Side-chain swaps in a nanobody designed against heat shock cognate 70

The target is a segment of heat shock cognate 70, a molecular chaperone, from Deuterostomia. Its site is mostly helical, with nonpolar side chains lying among charged and polar ones. All structures and binding outcomes here come from computation, not from experiment.

Target sequence: MVNEAEKYRTEDEKQKENIQSKNALESYCFNMKSTMEDEKLKDKISESDKQIIMDKCNDTIKWLDSNQLADKEEYEHK

Starting nanobody (VHH) sequence: QVQLVESGGGLVQAGDSLRLSCAASGRASEFDADGWFRQALGKEREFVAVILLLFDFPYYTDSVKGRFTISRDNAKNTVYLQMNSLKPEDTAVYYCARGEINNFYEALDEEGYDYWGQGTQVTVSS

This is the structural model for those sequences.
Amino acid sequence: MVNEAEKYRTEDEKQKENIQSKNALESYCFNMKSTMEDEKLKDKISESDKQIIMDKCNDTIKWLDSNQLADKEEYEHK
Amino acid sequence: QVQLVESGGGLVQAGDSLRLSCAASGRASEFDADGWFRQALGKEREFVAVILLLFDFPYYTDSVKGRFTISRDNAKNTVYLQMNSLKPEDTAVYYCARGEINNFYEALDEEGYDYWGQGTQVTVSS
Repeated sequence: MVNEAEKYRTEDEKQKENIQSKNALESYCFNMKSTMEDEKLKDKISESDKQIIMDKCNDTIKWLDSNQLADKEEYEHK
Repeated sequence: QVQLVESGGGLVQAGDSLRLSCAASGRASEFDADGWFRQALGKEREFVAVILLLFDFPYYTDSVKGRFTISRDNAKNTVYLQMNSLKPEDTAVYYCARGEINNFYEALDEEGYDYWGQGTQVTVSS
């Protein structure tokens, strides 16, 4: 039987995990965008592939700004 | 701890197709890249293809674009390399790899990958 203290601990852990996932996703997106602006990739990646990555990163960042937290499965689809 | 096991290699003729599979035993992170590298006899191991799991985004070295397709089955935790219109110069040991990447450069570099399969031989005769 779950007691009240265990219930609150689980909710705290869930909130912490959601914040960490948001931060990791933002960091991933900004790192990818930064790489796409690097001159060293000019000959390695096409402009169309670069734009695909930039668009996905920007859409993800915009989604994160308009939403609070998402579960892990939503991040995998983005 | 992740273990990767390749399969699907073999001896084929130029123009034939093969599908390589790479089954993983550990859970994938959304920030993982799953890659294929190859090493021909007497050559350095070289990048072939990668799929960025978060964006489901494939990227290929120029020599295989239009002929090879990387894909992933999330339910089976398995990545595939469909190799069409094979040429003798595609002959190599093919390795799958997985690493948690922080930027696109790491996806193209073997040093960005923490886990490697044992390799599967692909031989394309003329």

Residues are numbered sequentially along each chain, not by an antibody scheme. The starting binder meets the site with Phe31 in CDR1; Leu54, Phe55, Phe57 and Tyr59 in CDR2; and Ile101, Asn102, Phe104 and Tyr105 in CDR3. Each mutant carries one swap in the binder and is compared with the current lead, initially the starting design.

Mutant 1. The Phe31Trp variant probably binds far less strongly. In CDR1, Phe31 rests against the target's Ala24, Leu25 and Tyr28. With tryptophan, no reliable bound arrangement emerges, so the new contacts cannot be described. The larger indole may not fit this patch.

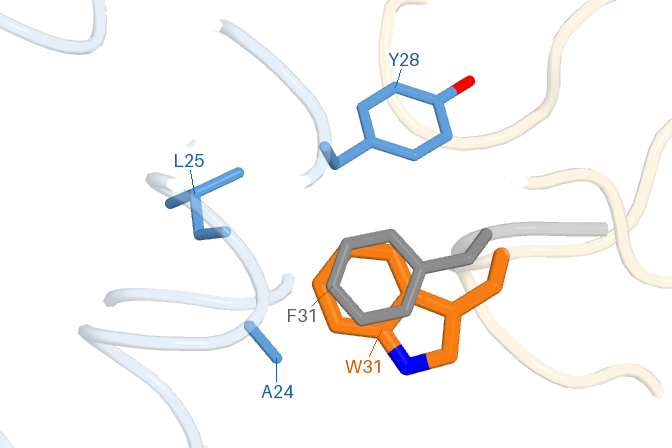
Phe31Trp beside target Ala24, Leu25 and Tyr28, with the old side chain gray, the new one orange and target residues blue. In every panel, a dashed line is a polar contact in that particular model; the text goes by what most predictions agree on, which may be fewer bonds.

Mutant 2. Under Leu52Glu, predicted affinity goes down. The binder's Leu52, in CDR2, only grazes target Tyr28, Met32 and Ile53. Glutamate contacts and hydrogen-bonds to Tyr28, but binder Phe55 loses that residue, and binder Phe104 trades target Leu41 for Met32. The new bond may not repay the cost of placing a charge in largely nonpolar surroundings.

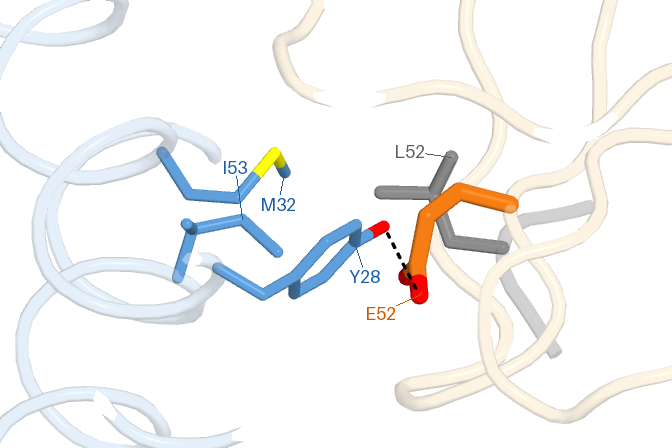
Leu52Glu with target Tyr28, Met32 and Ile53.

Mutant 3. Leu108Phe, when placed in the current lead, shifts predicted binding unfavorably. This CDR3 leucine just brushes target Lys44, whereas phenylalanine lies against both Leu41 and Lys44. The added contact does not explain the decline.

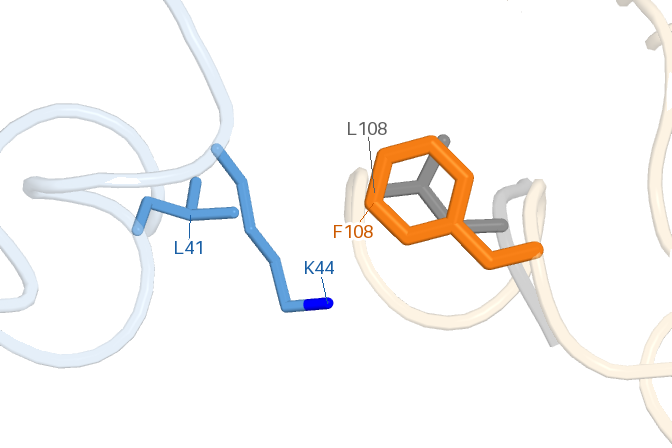
Leu108Phe with target Leu41 and Lys44.

Mutant 4. The binder bearing Phe104Leu is expected to engage the target much less tightly than the current lead does. Phe104, in CDR3, spans target Thr35, Met36, Leu41 and Ile45. Leucine keeps Met36 and Ile45 and reaches Ile53, but gives up Thr35 and Leu41. Nearby, binder Asn102 moves its backbone hydrogen bond from target Asn31 to Met32. A smaller, branched side chain probably fills this hydrophobic patch less well than a flat ring.

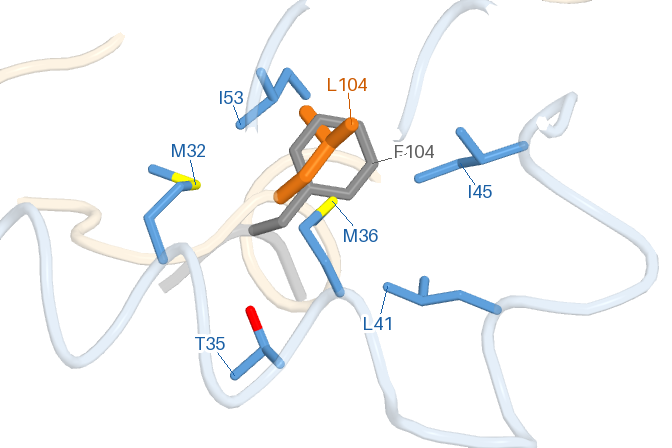
Phe104Leu with target Thr35, Met36, Leu41, Ile45 and Ile53.

Mutant 5. As modelled, Phe55Tyr is a large loss for binding. Phe55, in CDR2, sits against target Tyr28, Lys56 and Cys57. Tyrosine stays on Lys56 and hydrogen-bonds to its backbone and to Thr60, but leaves Tyr28 and Cys57, while binder Leu54 loses target Leu25. Accommodating the hydroxyl seems to displace the ring from a better nonpolar fit.

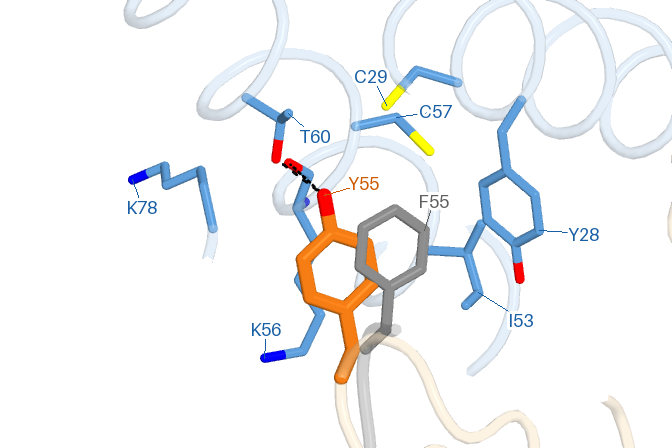
Phe55Tyr with target Tyr28, Lys56, Cys57 and Thr60.

Mutant 6. The Phe104Tyr variant probably binds much more weakly. The CDR3 ring retains target Met36 and Ile45 and adds Met32, but loses Thr35 and Leu41. Its hydroxyl finds no hydrogen-bond partner on the target. Together with the leucine result, this suggests that the patch is selective for both shape and nonpolar character.

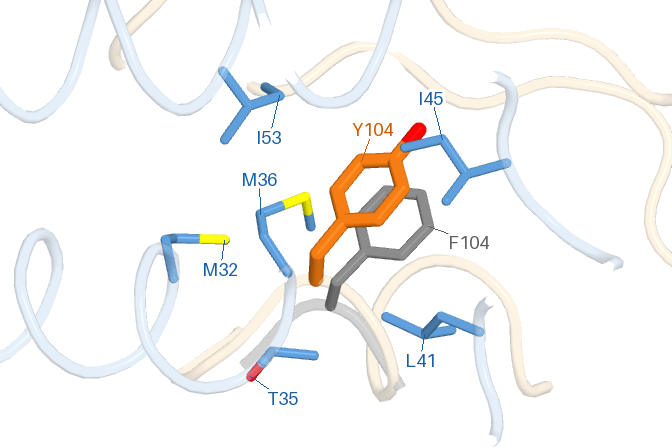
Phe104Tyr with target Met32, Thr35, Met36, Leu41 and Ile45.

Mutant 7. Under Phe57Leu, computed affinity drops sharply. The binder's Phe57, in CDR2, covers target Asp49, Ile52 and Ile53. Leucine holds Ile53 and picks up Lys56 but releases the others, and binder Phe104 slips off target Leu41. The broad face of the ring probably covers this helical surface in a way a smaller side chain cannot.

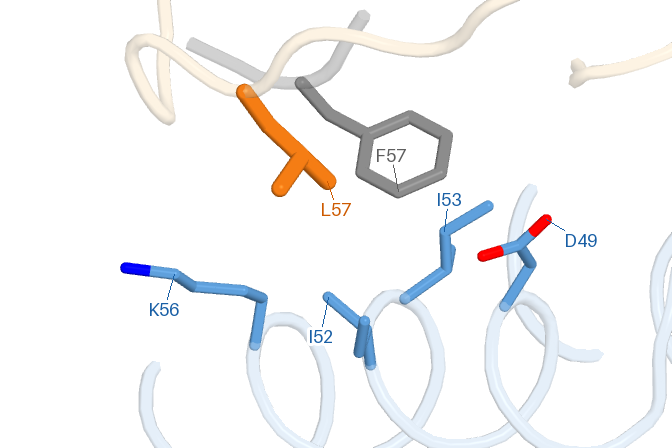
Phe57Leu with target Asp49, Ile52, Ile53 and Lys56.

Mutant 8. Leu54Phe shifts predicted binding favorably. Leu54, in CDR2, touches target Leu25 and Tyr28, and phenylalanine keeps both while extending to Lys56 and Thr60. Binder Phe55 gains target Met32 and Ile53, and binder Phe104 also gains Met32, although binder Phe57 loses target Ile52. The longer reach and the closer packing of neighboring rings plausibly account for the gain. This mutant becomes the current lead, and Phe54 is carried forward.

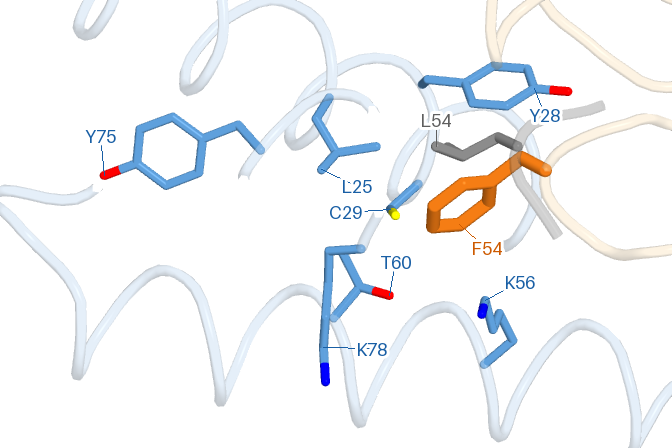
Leu54Phe with target Leu25, Tyr28, Lys56 and Thr60.

Mutant 9. The binder bearing Phe31Trp, now alongside Phe54, is predicted to engage the target less tightly than the current lead does. Tryptophan makes no consistent contact where phenylalanine meets target Ala24, Leu25 and Tyr28. The penalty is milder than in the starting design, but both backgrounds suggest that the indole fits poorly at this CDR1 position.

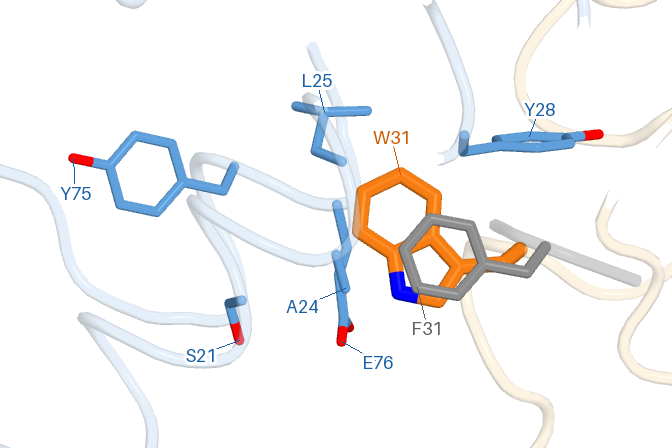
Phe31Trp with target Ala24, Leu25 and Tyr28.

Mutant 10. In the model, Phe54Lys makes little difference to binding. Lysine keeps the CDR2 contacts with target Leu25 and Tyr28, gives up Lys56 and Thr60, and hydrogen-bonds to the backbone of Tyr75 and Glu76. Binder Phe55 loses target Met32 and Ile53, and binder Glu30 comes near the like charge of target Glu76. The new bonds may offset these costs, which suggests that reach matters more here than aromaticity. The current lead keeps Phe54.

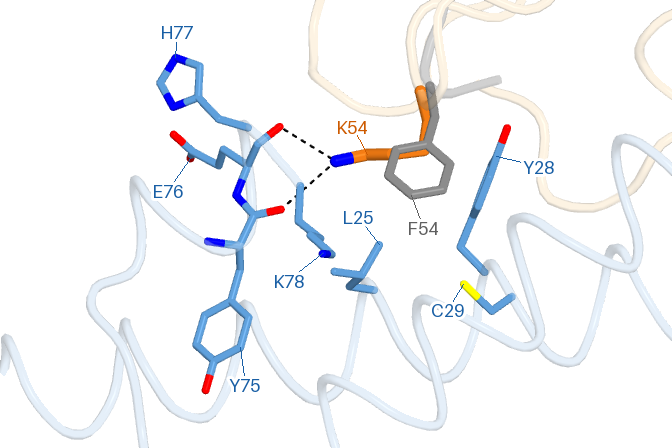
Phe54Lys with target Leu25, Tyr28, Tyr75 and Glu76.

Mutant 11. The Phe57Ser variant probably binds far less strongly. In the current lead this CDR2 ring lies against target Asp49 and Ile53, while serine only skims Ile52. Binder Tyr59 takes up Asp49 and binder Phe104 takes up Ile53, apparently without compensating. As with leucine, the likely cause is lost coverage of the helix.

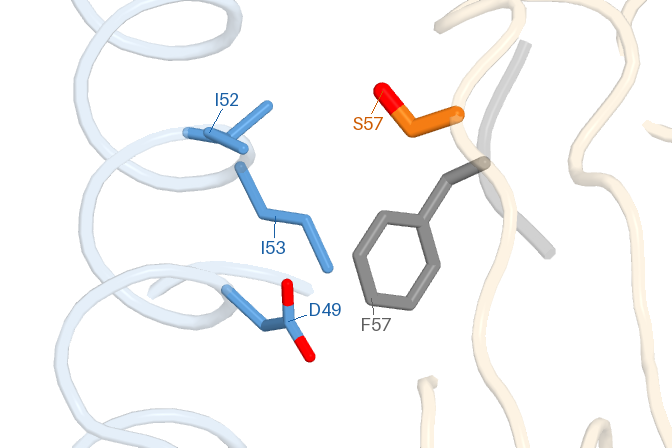
Phe57Ser with target Asp49, Ile52 and Ile53.

Mutant 12. Under Phe104Gln, predicted affinity falls steeply. Glutamine retains the CDR3 contacts with target Met32, Met36 and Ile45 but not Thr35 or Leu41. Binder Tyr59 also loses its packing and hydrogen bond with target Lys44, and binder Phe54 loses Lys56. A polar amide is probably a poor match for these hydrophobic neighbors, and the disturbance extends into CDR2.

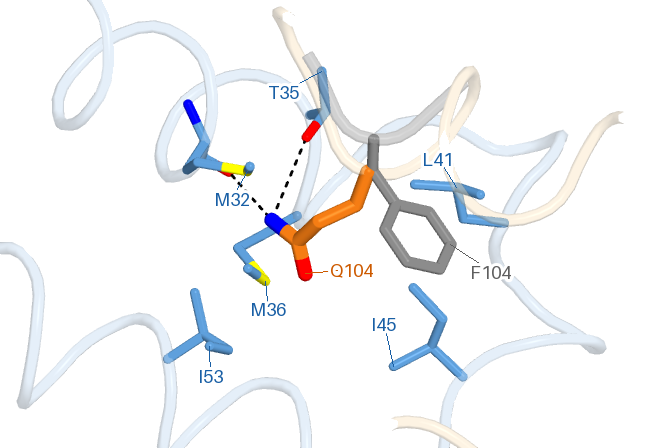
Phe104Gln with target Met32, Thr35, Met36, Leu41 and Ile45.

Mutant 13. Phe104Trp, when placed in the current lead, shifts computed binding very unfavorably. Tryptophan contacts target Met36, Leu41 and Ile45, but loses Met32 and exchanges packing against Thr35 for a backbone hydrogen bond. Retaining Leu41 and an aromatic ring is thus not enough, and the indole may be too bulky to seat as phenylalanine does.

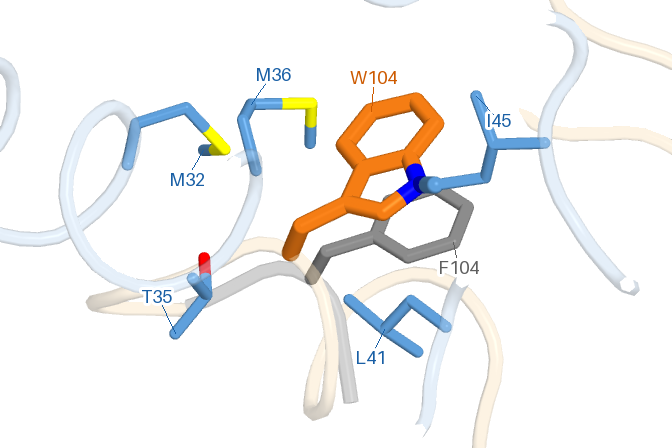
Phe104Trp with target Met32, Thr35, Met36, Leu41 and Ile45.

Mutant 14. The binder bearing Phe104Ile is expected to engage the target less tightly than the current lead does. Of the target residues around the original ring, isoleucine keeps only Leu41, and binder Asn102 loses its backbone hydrogen bond to target Asn31. Incomplete filling is again a likely cause, though the contacts do not explain why the penalty is smaller than for the other swaps at this position.

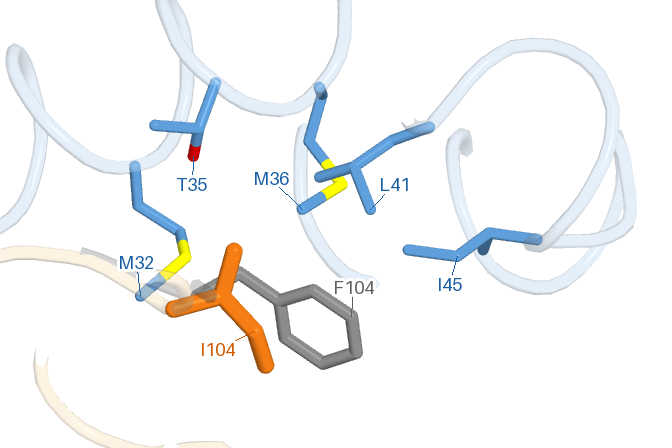
Phe104Ile with target Met32, Thr35, Met36, Leu41 and Ile45.

Mutant 15. By prediction, Asn103Asp is essentially neutral for binding. Both side chains at this CDR3 position have only glancing contact with target Asn31, Met32 and Thr35. The added charge probably stays exposed to solvent, where it matters little. The swap is not carried forward.

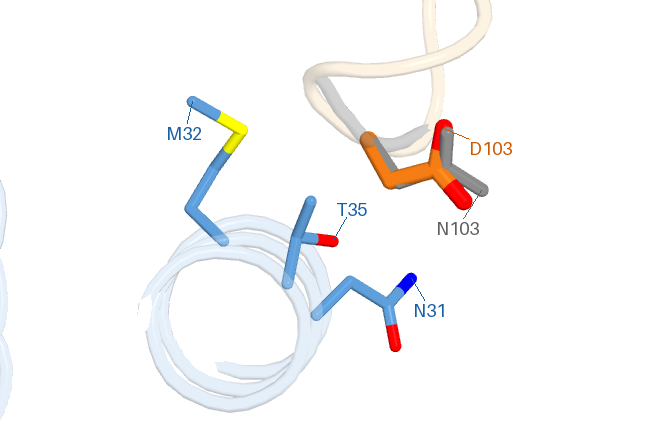
Asn103Asp with target Asn31, Met32 and Thr35.

Mutant 16. The Tyr105Phe variant probably binds about as strongly as the current lead. Tyr105, in CDR3, rests on target Thr35, Asp38 and Leu41 and hydrogen-bonds to Asp38. Phenylalanine loses the bond but keeps the packing and adds Lys40. The bond therefore appears dispensable, perhaps because water can satisfy the aspartate equally well. Tyr105 is retained.

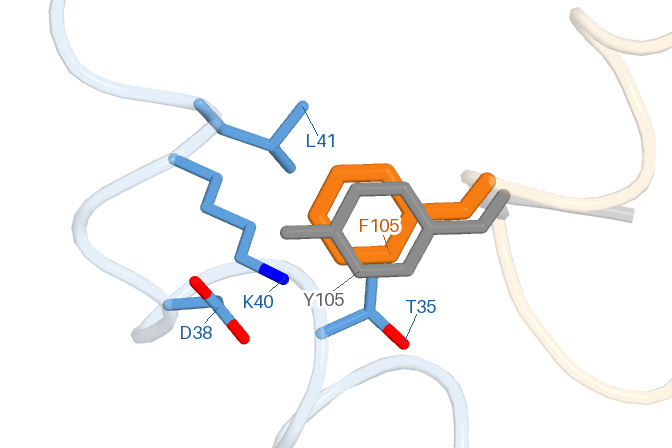
Tyr105Phe with target Thr35, Asp38, Lys40 and Leu41.

Mutant 17. Under Ile101Tyr, modelled affinity goes down markedly. In the current lead, this CDR3 isoleucine contacts target Tyr28. Tyrosine keeps that contact, adds a hydrogen bond to it and reaches Met32, but binder Phe104 loses target Thr35. The larger residue may disturb the seating of Phe104, although the contacts account only partly for so large a loss.

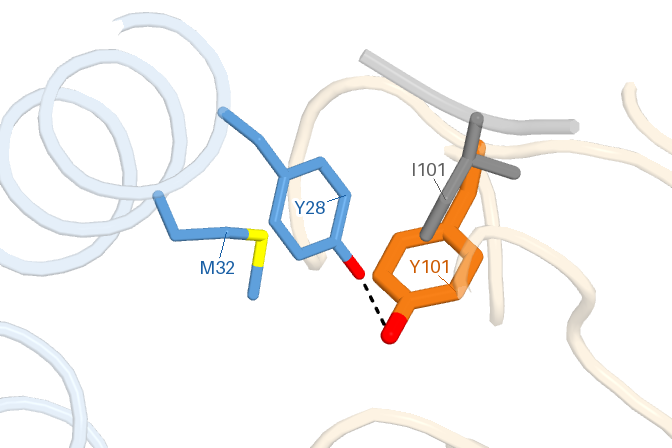
Ile101Tyr with target Tyr28 and Met32.

Mutant 18. Tyr105Leu leaves predicted binding roughly where it was. Like phenylalanine, leucine lies against target Thr35, Asp38, Lys40 and Leu41 without the hydrogen bond. Binder Asn103 gains target Thr35, while binder Ile101 loses target Tyr28. Nonpolar bulk seems sufficient at this CDR3 position, with or without a ring. The current lead is unchanged.

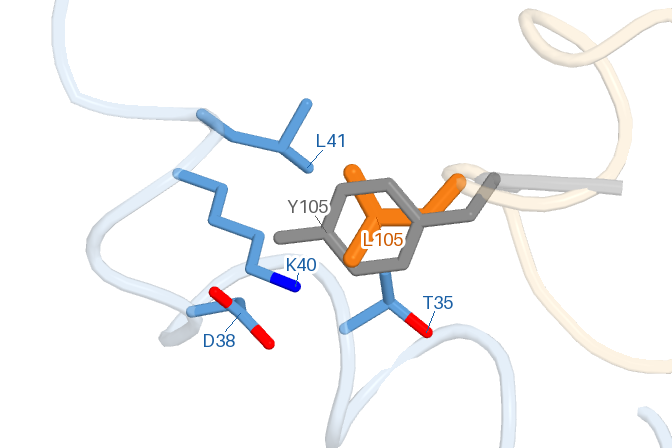
Tyr105Leu with target Thr35, Asp38, Lys40 and Leu41.

Mutant 19. The binder bearing Glu30Gln is predicted to engage the target more tightly than the current lead does. Glu30, in CDR1, is only in marginal contact with target Tyr28. Glutamine hydrogen-bonds to the backbone of target Tyr75 and lies against Glu76. Binder Phe54 gains target Cys29, though binder Ile101 loses Tyr28. The neutral amide can donate a hydrogen bond and probably approaches the acidic Glu76 without the repulsion a carboxylate would meet. The swap is kept.

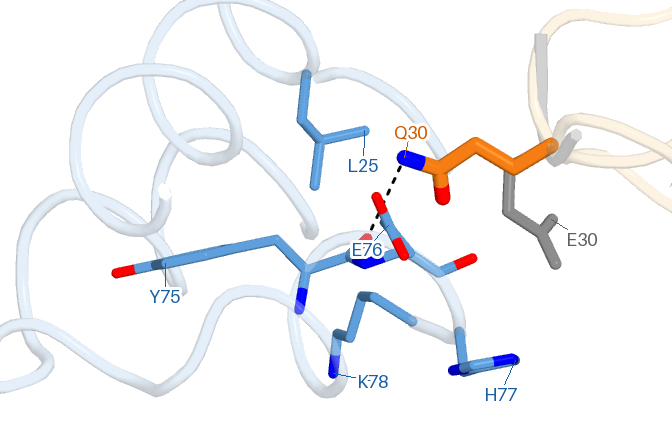
Glu30Gln with target Tyr75 and Glu76.

The best design overall combines Leu54Phe and Glu30Gln. It is predicted to bind far more strongly than the starting design, and its interface is modelled with confidence.

Final sequence: QVQLVESGGGLVQAGDSLRLSCAASGRASQFDADGWFRQALGKEREFVAVILLFFDFPYYTDSVKGRFTISRDNAKNTVYLQMNSLKPEDTAVYYCARGEINNFYEALDEEGYDYWGQGTQVTVSS

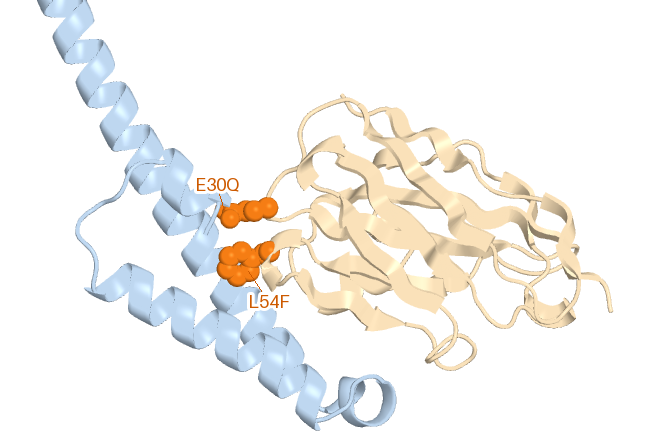
The whole final complex, with the target pale blue, the binder pale orange and the side chains that differ from the start shown as orange spheres.

For this target, the predictions favor a binder that lays closely fitting phenylalanines across the site's nonpolar surface. Binder Phe104 covers target Met32, Thr35, Met36, Leu41 and Ile45, and every replacement tried, whether smaller, larger or more polar, lowers predicted affinity. Binder Phe55 spans target Tyr28, Met32, Ile53, Lys56 and Cys57, and does better without a hydroxyl. Binder Phe57 appears to need its full ring over target Asp49 and Ile53, while binder Phe31 suits target Ala24, Leu25 and Tyr28 better than tryptophan does. Binder Tyr59 adds a hydrogen bond to the backbone of target Lys44, but its importance is untested.

Other positions allow more choice. At binder position 54, the predictions favor a side chain that reaches beyond leucine, with phenylalanine and lysine performing alike. At position 30 they favor a neutral hydrogen-bond donor over an acid near target Tyr75 and Glu76. Position 105 accepts tyrosine, phenylalanine or leucine, and position 103 accepts asparagine or aspartate.

The predictions disfavor glutamate at binder position 52, tyrosine at 101 and phenylalanine at 108. They also caution against judging a swap by its new hydrogen bonds, since those made by binder Glu52, Tyr55, Tyr101 and Trp104 all come with lost packing and weaker computed binding.